The starting design is an antibody Fv aimed at biotin carboxyl carrier protein from Marinilabiliaceae.

Target: MKTLAKNGNRQEEIKVLNRDGSLLTVAIGEREYTLDIEKVENGVYSVLHKGKSHNMEIIKNGNKNHYTVNTQYKSFDIEIAPATPAANRTAKNGKLIEKIKAPIPGKIVSVKVKIGDLVEANQTLIVLSAMKMENELKSPIKGVVKDVTVKKDDVVRENFVLVEVKALD

Starting Fv: VH: QVQLQQPGAEVVKPGASVRLSCKASGYTRTSDFINWVKQRPGQGLEWIGNIYTDDGGTNHNEKFKSKATLTADTSSSTAYMQLSSLTSDDSAVYYCARYYYSPDESGYWGQGTTLTVSS VL: DVQMTQSPASLSVSVGETVTITCRASENVDFMVAWYQQKQGKSPQLLVYAASSLGAGVPSRFSGSGSGTQYSLKINSLQSEDFGSYYCQHSLSSTDTFGSGTKLEIK

Backbone model:
């Protein structure tokens, strides 16, 4: 399972590789970490890594998927999301419709799908150009394209819904 | 053809509230940002805020955050702006607008509603 | 909050002249600048979006340019129908800001 963790402008993709008792092995980007994690009390954890102990308090904020992580010297605000950019879920007859939004303002370089297409997870749907850089916007799920709201050369506002994908089963 | 329909004029008393409407027609896109813009006589354009009709999310110019409440009714394709605690400074033309930028499609502006706040 | 400082406030020029209107953003806004024309008693009309892209149906005598914090609208070979007010706008982000406007009067 892949998860995206955000702290300000920093983002890291996290994948749990193994769990054995208190030992957790995770991949963060291309690097692996083995962590010995113990829950000390509600919301308080002791994490041992390479012989160094890190105590932290994890507080769920009022906003969904947002956590404040307090350590002895620093506090971090972490947002947890699926490992896809700008994905947002909106239920139509449940919670199985993903809305792919523009993460930044930009110009539509190409639209690679049409209504009715079957798409795989991580399949590129839209290429968005901003700041001389192309951004591939990918489906977070396997599903059927329900709507496409843009065409090549359109300029879109931040958070504009570009594609909707309805999950299979 | 795409149109944003606004009533031409509204006259209200100081201290009252008013709800201005903006009805979209001829539009194939189901969701968009609807922007509201104020223009006092002889003055420039001032952005009030917008609403995204997909989820009802709003953004405001901080100056208008307590003055203007933005809502939308997707079943009637109508956006609304309620202005509260009206004073003579609120007398202006109020436009609704969709700024969709495309080689083939210009943005669309309503004709504006002239609001007069008068005793 | 982005502020847009537009100049000049007014111009009086003859048909056939070339006019340049400028807009300075309080911070880097990249390509997120639009230009609008407003004729007396009418709604604003888009001229330029994304700093330099012409809106649909806009005459080629209009052009936009700029980057960072400095942007311009140029009108080549001014026509009598070009009189009115002109506004720059920062948009496409979460909030929008209009410039103070330029009145263009034709002699």
């Amino acid at each position: 399972m892949k998860t995206l963790a955000k702290n300000g402008n920093r983002q890291e993709e996290i994948k749990v590789l193994n769990r054995d008792g208190s030992l957790l092995t995770v991949a963060i980007g291309e690097r692996e970490y083995t962590l010995d994690i113990e829950k000390v009390e509600n919301g308080v954890y002791s994490v041992l890594h390479k012989g160094k102990s890190h105590n932290m308090e994890i507080i769920k904020n009022g906003n969904k998927n947002h956590y404040t992580v307090n350590t002895q010297y620093k506090s971090f605000d972490i947002e947890i999301a699926p490992a896809t950019p700008a994905a947002n879920r909106t239920a139509k007859n449940g919670k199985l419709i993903e809305k792919i939004k523009a993460p930044i303002p930009g110009k539509i370089v190409s639209v690679k799908v049409k209504i009715g297409d079957l798409v795989e997870a991580n399949q590129t749907l839209i290429v968005l150009s901003a700041m001389k850089m192309e951004n591939e916007l990918k489906s977070p799920i396997k599903g059927v394209v329900k709507d496409v709201t843009v065409k090549k050369d359109d300029v879109v506002r931040e958070n504009f819904v570009l594609v909707e994908v309805k999950a299979l089963d | 053809q795409v149109q944003l329909q606004q009533p031409g004029a509204e006259v209200v008393k100081p201290g009252a509230s008013v709800r201005l409407s903006c009805k979209a027609s001829g539009y194939t896109r189901t969701s968009d940002f609807i922007n509201w813009v104020k223009q006092r006589p002889g003055q420039g354009l001032e952005w009030i805020g917008n609403i995204y009709t997909d989820d009802g999310g709003t953004n405001h110019n901080e100056k208008f955050k307590s003055k203007a409440t933005l809502t939308a009714d997707t079943s009637s394709s109508t956006a609304y702006m309620q202005l509260s605690s009206l004073t003579s400074d609120d007398s202006a033309v109020y436009y609704c607008a969709r700024y969709y930028y495309s080689p083939d499609e210009s943005g669309y502006w309503g004709q504006g509603t002239t609001l007069t706040v008068s005793s | 909050d982005v502020q847009m400082t537009q100049s000049p406030a007014s111009l009086s020029v003859s048909v056939g002249e070339t006019v340049t209107i400028t807009c300075r953003a309080s911070e880097n806004v990249d390509f997120m600048v639009a230009w609008y024309q407003q004729k007396q008693g009418k709604s604003p009309q888009l001229l330029v979006y994304a700093a330099s892209s012409l809106g649909a149906g806009v005459p080629s005598r209009f052009s936009g340019s700029g980057s960072g914090t400095q942007y311009s609208l140029k009108i080549n070979s001014l026509q009598s129908e070009d009189f009115g007010s002109y506004y720059c706008q920062h948009s496409l982000s979460s909030t929008d800001t209009f410039g103070s406007g330029t009145k263009l009067e034709i002699k």

Numbering runs sequentially along each chain. Binder residues carry a VH or VL label, and unlabelled residues are the target's. Nothing here is measured at the bench: structures and binding effects are all model predictions.

The Fv sits on the stretch from Asp153 to Val161. CDR-H3 runs along Asp154 and Val155, CDR-H1 and CDR-H2 cover Phe160, and CDR-L3 meets Arg157. Off to the side, CDR-L1 reaches the loops carrying Pro105 and Met131.

## Round 1: VH 33, VL 31 and 95

The changes are VH phenylalanine 33 to tyrosine, VL phenylalanine 31 to threonine and VL threonine 95 to glutamine. VH Phe33 rests against Arg157 and Phe160, VL Phe31 lies on Pro105, and VL Thr95 grazes Arg157. If all three go in, predicted binding weakens sharply. No reliable pose emerges, and the blame cannot be divided.

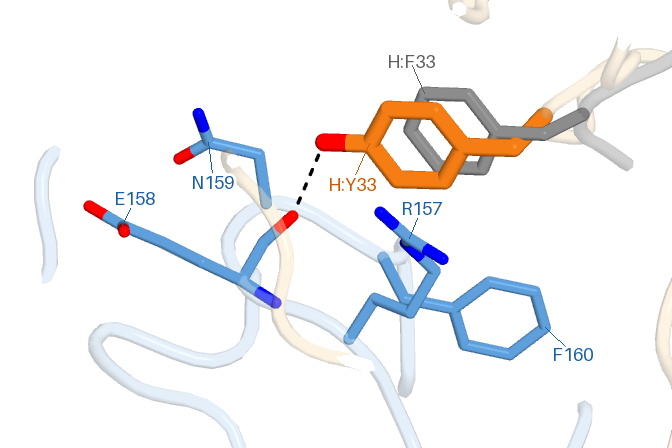
VH phenylalanine 33 to tyrosine near Arg157 and Phe160, with the old side chain gray, the new one orange and target residues blue. The close-ups each come from a single predicted structure, whose polar contacts are dashed; the discussion ignores those that don't recur across predictions.

## Round 2: VL 30

VL aspartate 30 to leucine replaces a CDR-L1 residue lying against Met131. Judged against the incumbent, still the starting design, the predicted hold is far looser. Leucine looks a natural partner for methionine, but the pose becomes uncertain and the contacts don't explain why.

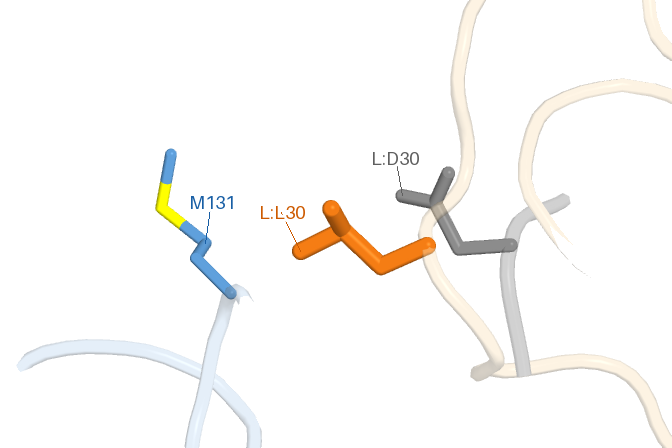
VL aspartate 30 to leucine beside Met131.

## Round 3: VH 33

VH phenylalanine 33 to serine removes the ring covering Arg157 and Phe160. Next to the incumbent, this variant is predicted to bind much worse. It has no dependable pose, probably because serine cannot supply the ring's broad packing surface.

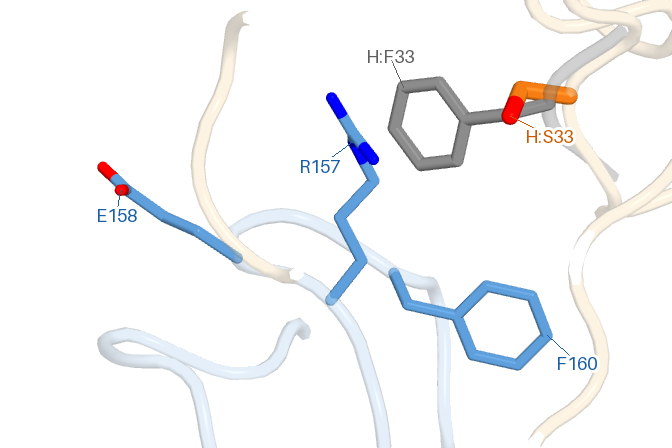
VH phenylalanine 33 to serine, overlaid on the earlier pose near Arg157 and Phe160.

## Round 4: VH 50

VH asparagine 50 to arginine alters a CDR-H2 residue that only brushes Arg157. The change greatly weakens predicted binding. The model cannot place the complex with confidence, and repulsion from Arg157 is a plausible cause.

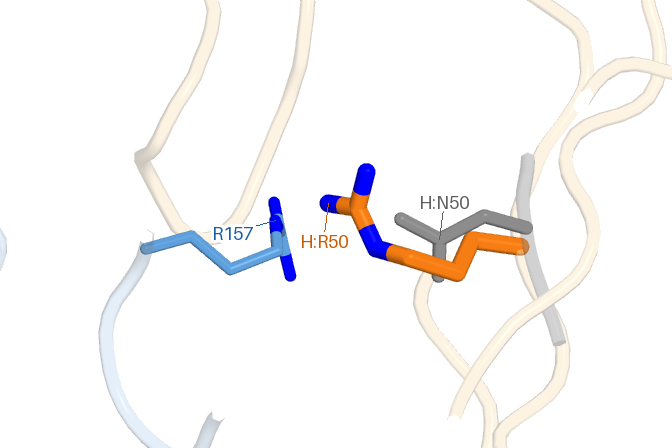
VH asparagine 50 to arginine beside Arg157.

## Round 5: VH 50, 54 and 100

This round takes VH asparagine 50 to tryptophan, VH aspartate 54 to tyrosine and VH tyrosine 100 to isoleucine. VH Asn50 brushes Arg157, and VH Asp54 pairs with Lys99 but sits near the like-charged Glu164. VH Tyr100 touches Phe160 and hydrogen-bonds to Asp154. With these introduced, predicted binding improves, and the variant becomes the incumbent.

VH Trp50 now lies against Arg157, and VH Ile100 against Val156, Arg157 and Phe160. VH Tyr54 covers Lys99 and Val161 and hydrogen-bonds to Glu164. Extra packing and relief of acid-acid repulsion apparently outweigh the lost salt bridges, including VH Asp55's to Lys101, though no change can take sole credit.

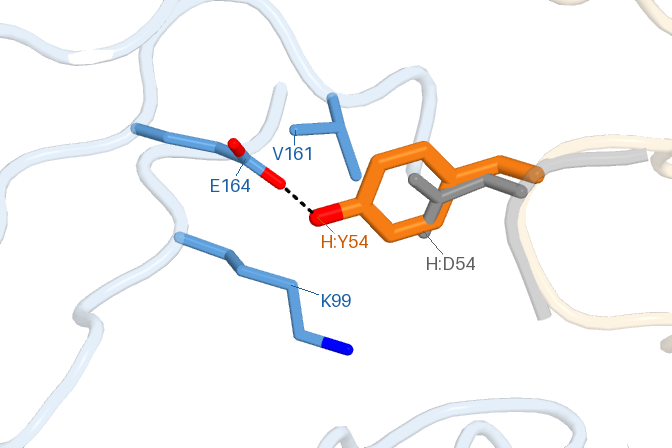
VH aspartate 54 to tyrosine among Lys99, Val161 and Glu164, with the old binder overlaid on the new pose.

## Round 6: VH 50, 52 and 101

Next come VH tryptophan 50 to alanine, VH tyrosine 52 to phenylalanine and VH tyrosine 101 to aspartate. VH Trp50 contacts Arg157, VH Tyr52 covers Phe160 and hydrogen-bonds to Val161's backbone, and VH Tyr101 pairs backbone to backbone with Val155. Against the incumbent, the modelled hold is much looser. No trustworthy pose remains, and losing the indole or the VH Tyr52 hydroxyl could each contribute.

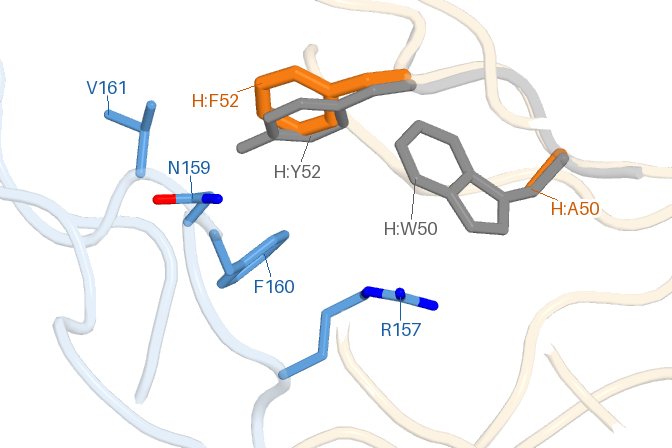
VH tyrosine 52 to phenylalanine and tryptophan 50 to alanine, overlaid on the earlier pose near Arg157, Phe160 and Val161.

## Round 7: VH 55 and 101, VL 96

The changes are VH aspartate 55 to alanine, VH tyrosine 101 to serine and VL aspartate 96 to asparagine. VH Asp55 has no steady contact, VH Tyr101 bonds to Val155's backbone, and VL Asp96 forms a salt bridge with Arg157. Beside the incumbent, the variant is expected to bind far worse. The pose is unresolved, and neutralizing Arg157's partner is one suspect.

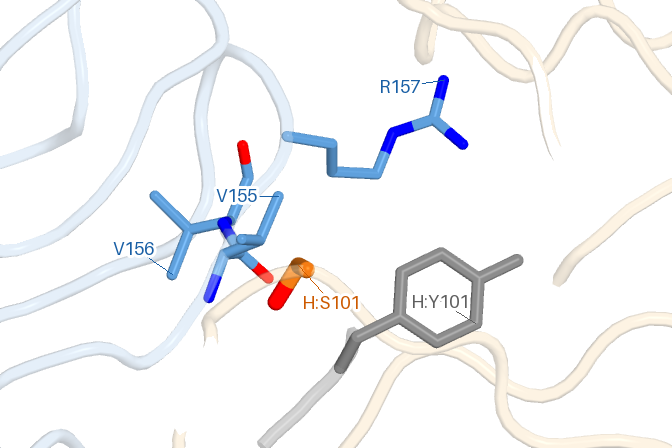
VH tyrosine 101 to serine, overlaid on the earlier pose along Val155 to Arg157.

## Round 8: VH 33, 52 and 101

Here we have VH phenylalanine 33 to histidine, VH tyrosine 52 to phenylalanine and VH tyrosine 101 to leucine. The first two old rings contact Phe160, while VH Tyr101 pairs with Val155. The combination weakens computed binding severely. No convincing pose appears, perhaps because two of Phe160's partners are disturbed at once.

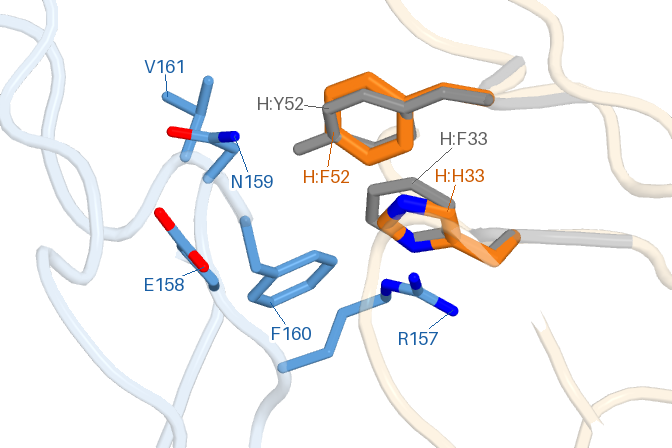
VH tyrosine 52 to phenylalanine and phenylalanine 33 to histidine, overlaid on the earlier pose around Arg157, Phe160 and Val161.

## Round 9: VH 31 and 99, VL 91

This round makes VH serine 31 to lysine, VH tyrosine 99 to phenylalanine and VL serine 91 to threonine. VH Ser31 grazes Phe160, and the others have no lasting target contact. If these go in, predicted binding improves, so all three carry forward.

The new side chains touch no more than the old ones, but VH Arg29 gains a hydrogen bond to Thr149's backbone. The benefit may be indirect, through loop positioning.

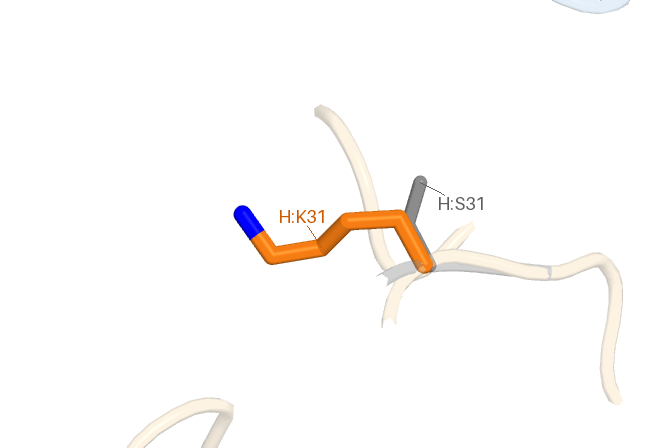
VH serine 31 to lysine, with no target residue close enough to draw.

## Round 10: VH 100 and 101, VL 30

The changes are VH isoleucine 100 to tyrosine, VH tyrosine 101 to valine and VL aspartate 30 to methionine. VH Ile100 nestles against Val156, Arg157 and Phe160, VH Tyr101 pairs with Val155, and VL Asp30 now just skims Met131. Judged against the incumbent, the predicted hold is far looser.

VL Met30 does contact Met131, but VH Tyr100 rests only on Val155 and VH Val101 loses the backbone hydrogen bond. CDR-H3 has probably slipped from its seat.

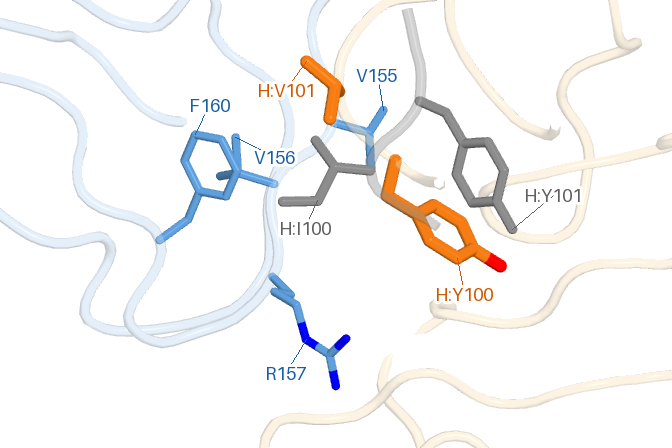
VH isoleucine 100 to tyrosine and tyrosine 101 to valine near Val155, Val156, Arg157 and Phe160.

## Round 11: VH 33

VH phenylalanine 33 to proline replaces the ring on Arg157 and Phe160. Next to the incumbent, it is predicted to bind much worse. The pose is unreliable; proline likely lacks the reach and may also distort CDR-H1.

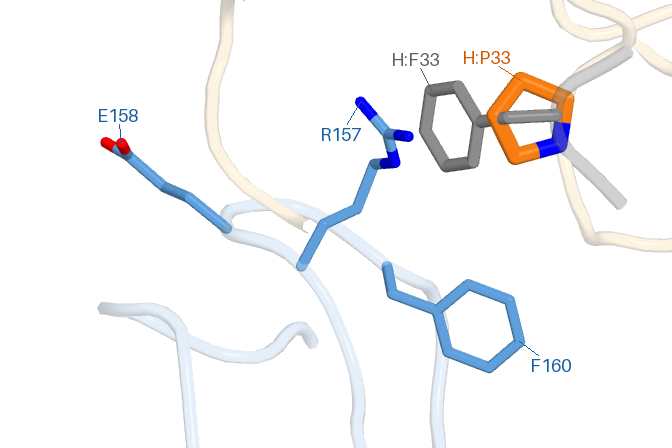
VH phenylalanine 33 to proline near Arg157 and Phe160.

## Round 12: VH 33

VH phenylalanine 33 to leucine puts an aliphatic side chain in that same spot by Arg157 and Phe160. This strongly weakens predicted binding. VH Leu33 still touches Arg157, but both it and VH Arg29 lose Phe160. VH Glu105 gains a salt bridge to Lys151, while VH Arg29 drifts near that like charge. Hydrophobicity alone seems insufficient at VH 33.

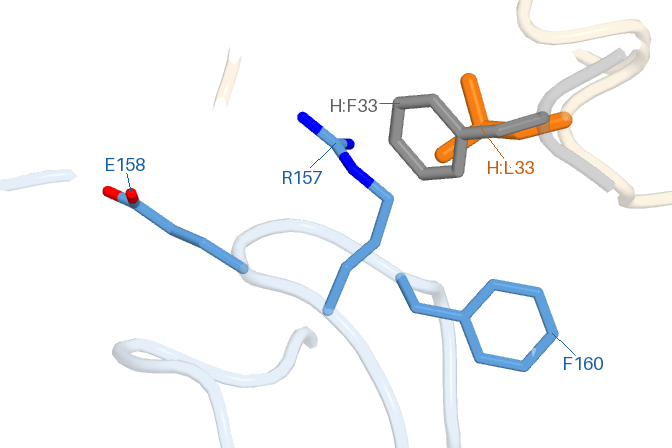
VH phenylalanine 33 to leucine near Arg157 and Phe160.

## Round 13: VH 50, 54 and 102

Next are VH tryptophan 50 to asparagine, VH tyrosine 54 to glutamate and VH serine 102 to arginine. VH Trp50 lies on Arg157, VH Tyr54 spans Lys99, Val161 and Glu164, and VH Ser102 hydrogen-bonds to Lys151 and Asp154. With these introduced, predicted binding falls steeply.

VH Asn50 hardly reaches Arg157. VH Glu54 pairs with Lys99 but approaches Glu164, and VH Arg102 pairs with Asp154 but approaches Lys151. VH Arg29 loses Thr149, Asp154 and Phe160. Each new salt bridge brings a like charge with it, which probably adds to the cost of lost packing.

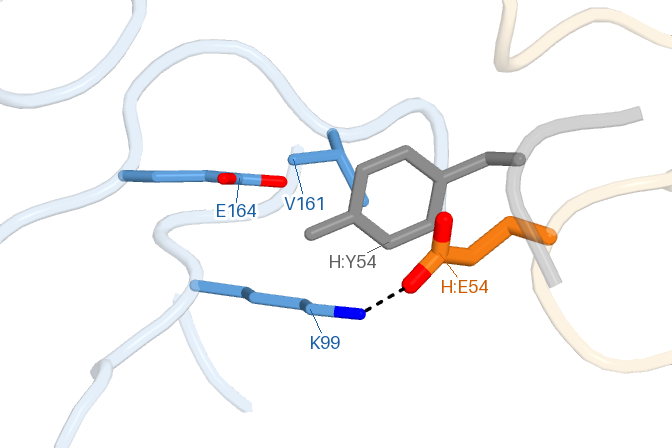
VH tyrosine 54 to glutamate among Lys99, Val161 and Glu164.

## Round 14: VH 33 and 102, VL 93

The changes are VH phenylalanine 33 to tyrosine, VH serine 102 to glycine and VL serine 93 to alanine. The old residues respectively cover Arg157 and Phe160, hydrogen-bond to Lys151 and Asp154, and offer a backbone hydrogen bond to Arg157. Against the incumbent, the expected hold is much looser. No clear pose results. VH Tyr33 is shared with round 1, but its effect is never isolated.

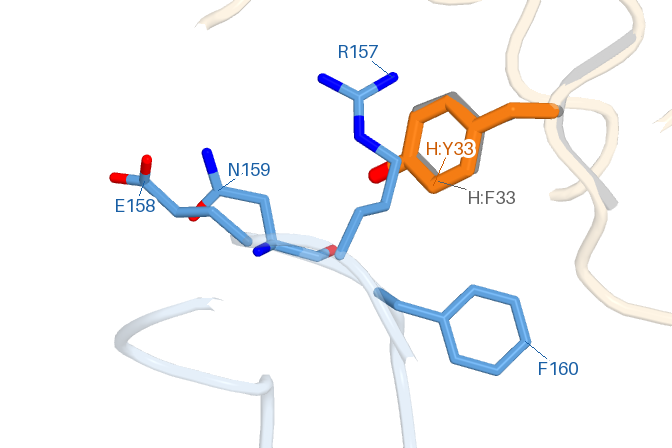
VH phenylalanine 33 to tyrosine, overlaid on the earlier pose near Arg157 and Phe160.

## Round 15: VL 92

VL leucine 92 to phenylalanine enlarges a CDR-L3 residue touching Pro105 and Arg157. Next to the incumbent, the variant is predicted to bind better, and it takes over.

The ring lies on Met131 instead, a pairing that suits methionine's polarizable sulfur. VL Asp30 gains a hydrogen bond to Met131's backbone, VL Met32 reaches Val155, and VL Ser94's backbone bonds to Arg157. The benefit likely comes from this wider resettling of VL.

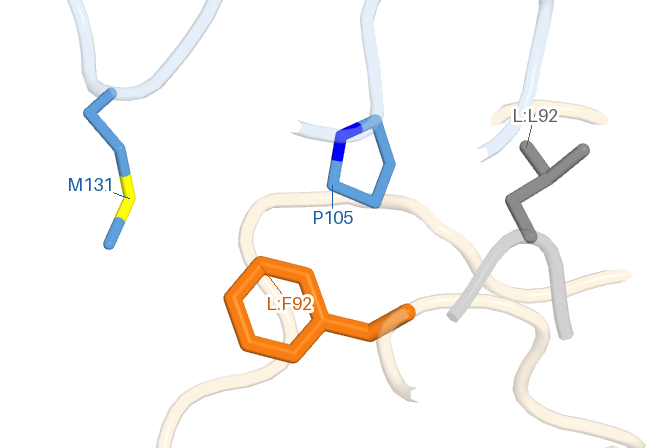
VL leucine 92 to phenylalanine near Pro105 and Met131, with the old binder overlaid on the new pose.

## Round 16: VH 33 and 52, VL 94

This round makes VH phenylalanine 33 to leucine, VH tyrosine 52 to leucine and VL serine 94 to proline. Both rings contact Phe160, and VL Ser94's backbone bonds to Arg157. Together the changes greatly weaken modelled binding. The pose is uncertain, and round 12 suggests VH Leu33 alone could account for much of the drop.

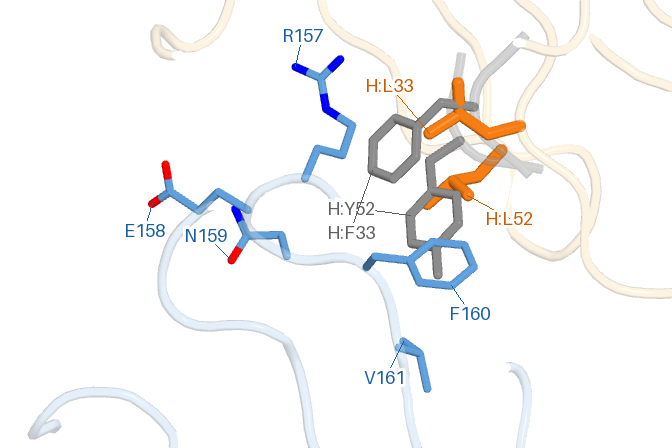
VH tyrosine 52 and phenylalanine 33 to leucine, overlaid on the earlier pose near Arg157, Phe160 and Val161.

## Round 17: VH 100, VL 30 and 96

The changes are VH isoleucine 100 to threonine, VL aspartate 30 to glutamate and VL aspartate 96 to tyrosine. VH Ile100 contacts Val156, Arg157 and Phe160, VL Asp30 bonds to Met131's backbone, and VL Asp96 pairs with Arg157. If these go in, predicted binding weakens.

VH Thr100 loses Arg157, and VL Glu30 touches Met131 without the hydrogen bond. VL Tyr96 trades the salt bridge for a hydrogen bond, while VL Ser93 and VL Ser94 release Arg157. The thinner network around that arginine is the likeliest cause.

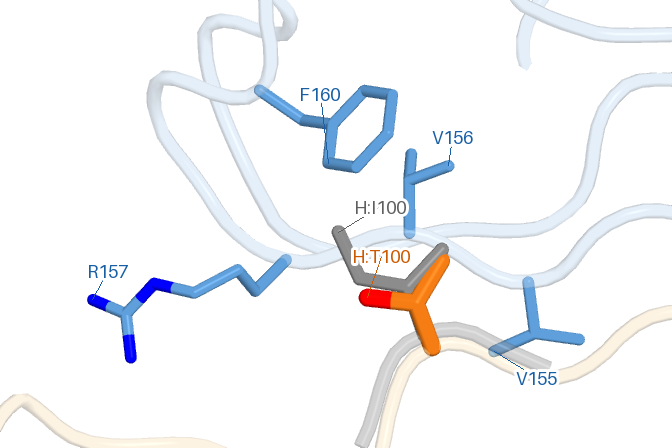
VH isoleucine 100 to threonine near Val156, Arg157 and Phe160.

## What the target wants

The best design is round 15's, which also carries the changes from rounds 5 and 9. It has a confidently modelled interface and is predicted to bind far better than the start.

Final Fv: VH: QVQLQQPGAEVVKPGASVRLSCKASGYTRTKDFINWVKQRPGQGLEWIGWIYTYDGGTNHNEKFKSKATLTADTSSSTAYMQLSSLTSDDSAVYYCARFIYSPDESGYWGQGTTLTVSS VL: DVQMTQSPASLSVSVGETVTITCRASENVDFMVAWYQQKQGKSPQLLVYAASSLGAGVPSRFSGSGSGTQYSLKINSLQSEDFGSYYCQHTFSSTDTFGSGTKLEIK

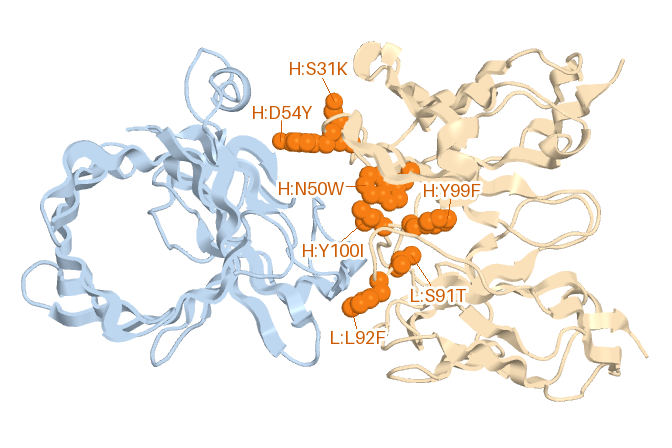
The final complex, with the target pale blue, the binder pale orange and side chains differing from the start as orange spheres.

The predictions favor enclosing Arg157 and Phe160. VH 33 wants phenylalanine, since serine, proline and leucine each do much worse on their own. Around it, the favored set is tryptophan at VH 50, tyrosine at VH 52 and isoleucine at VH 100, with VL Asp96 and the CDR-L3 backbone meeting Arg157's charge. Support for that set comes from grouped changes, so it is less certain.

At the edges, the predictions favor phenylalanine at VL 92 and aspartate at VL 30 for Met131, and tyrosine at VH 54 between Lys99 and Glu164. They also favor keeping VH Tyr101's backbone paired with Val155, and VH Arg29 and VH Ser102 on Asp154. They argue against stripping rings from around Phe160, putting arginine at VH 50, or adding a salt bridge that lands beside a like charge.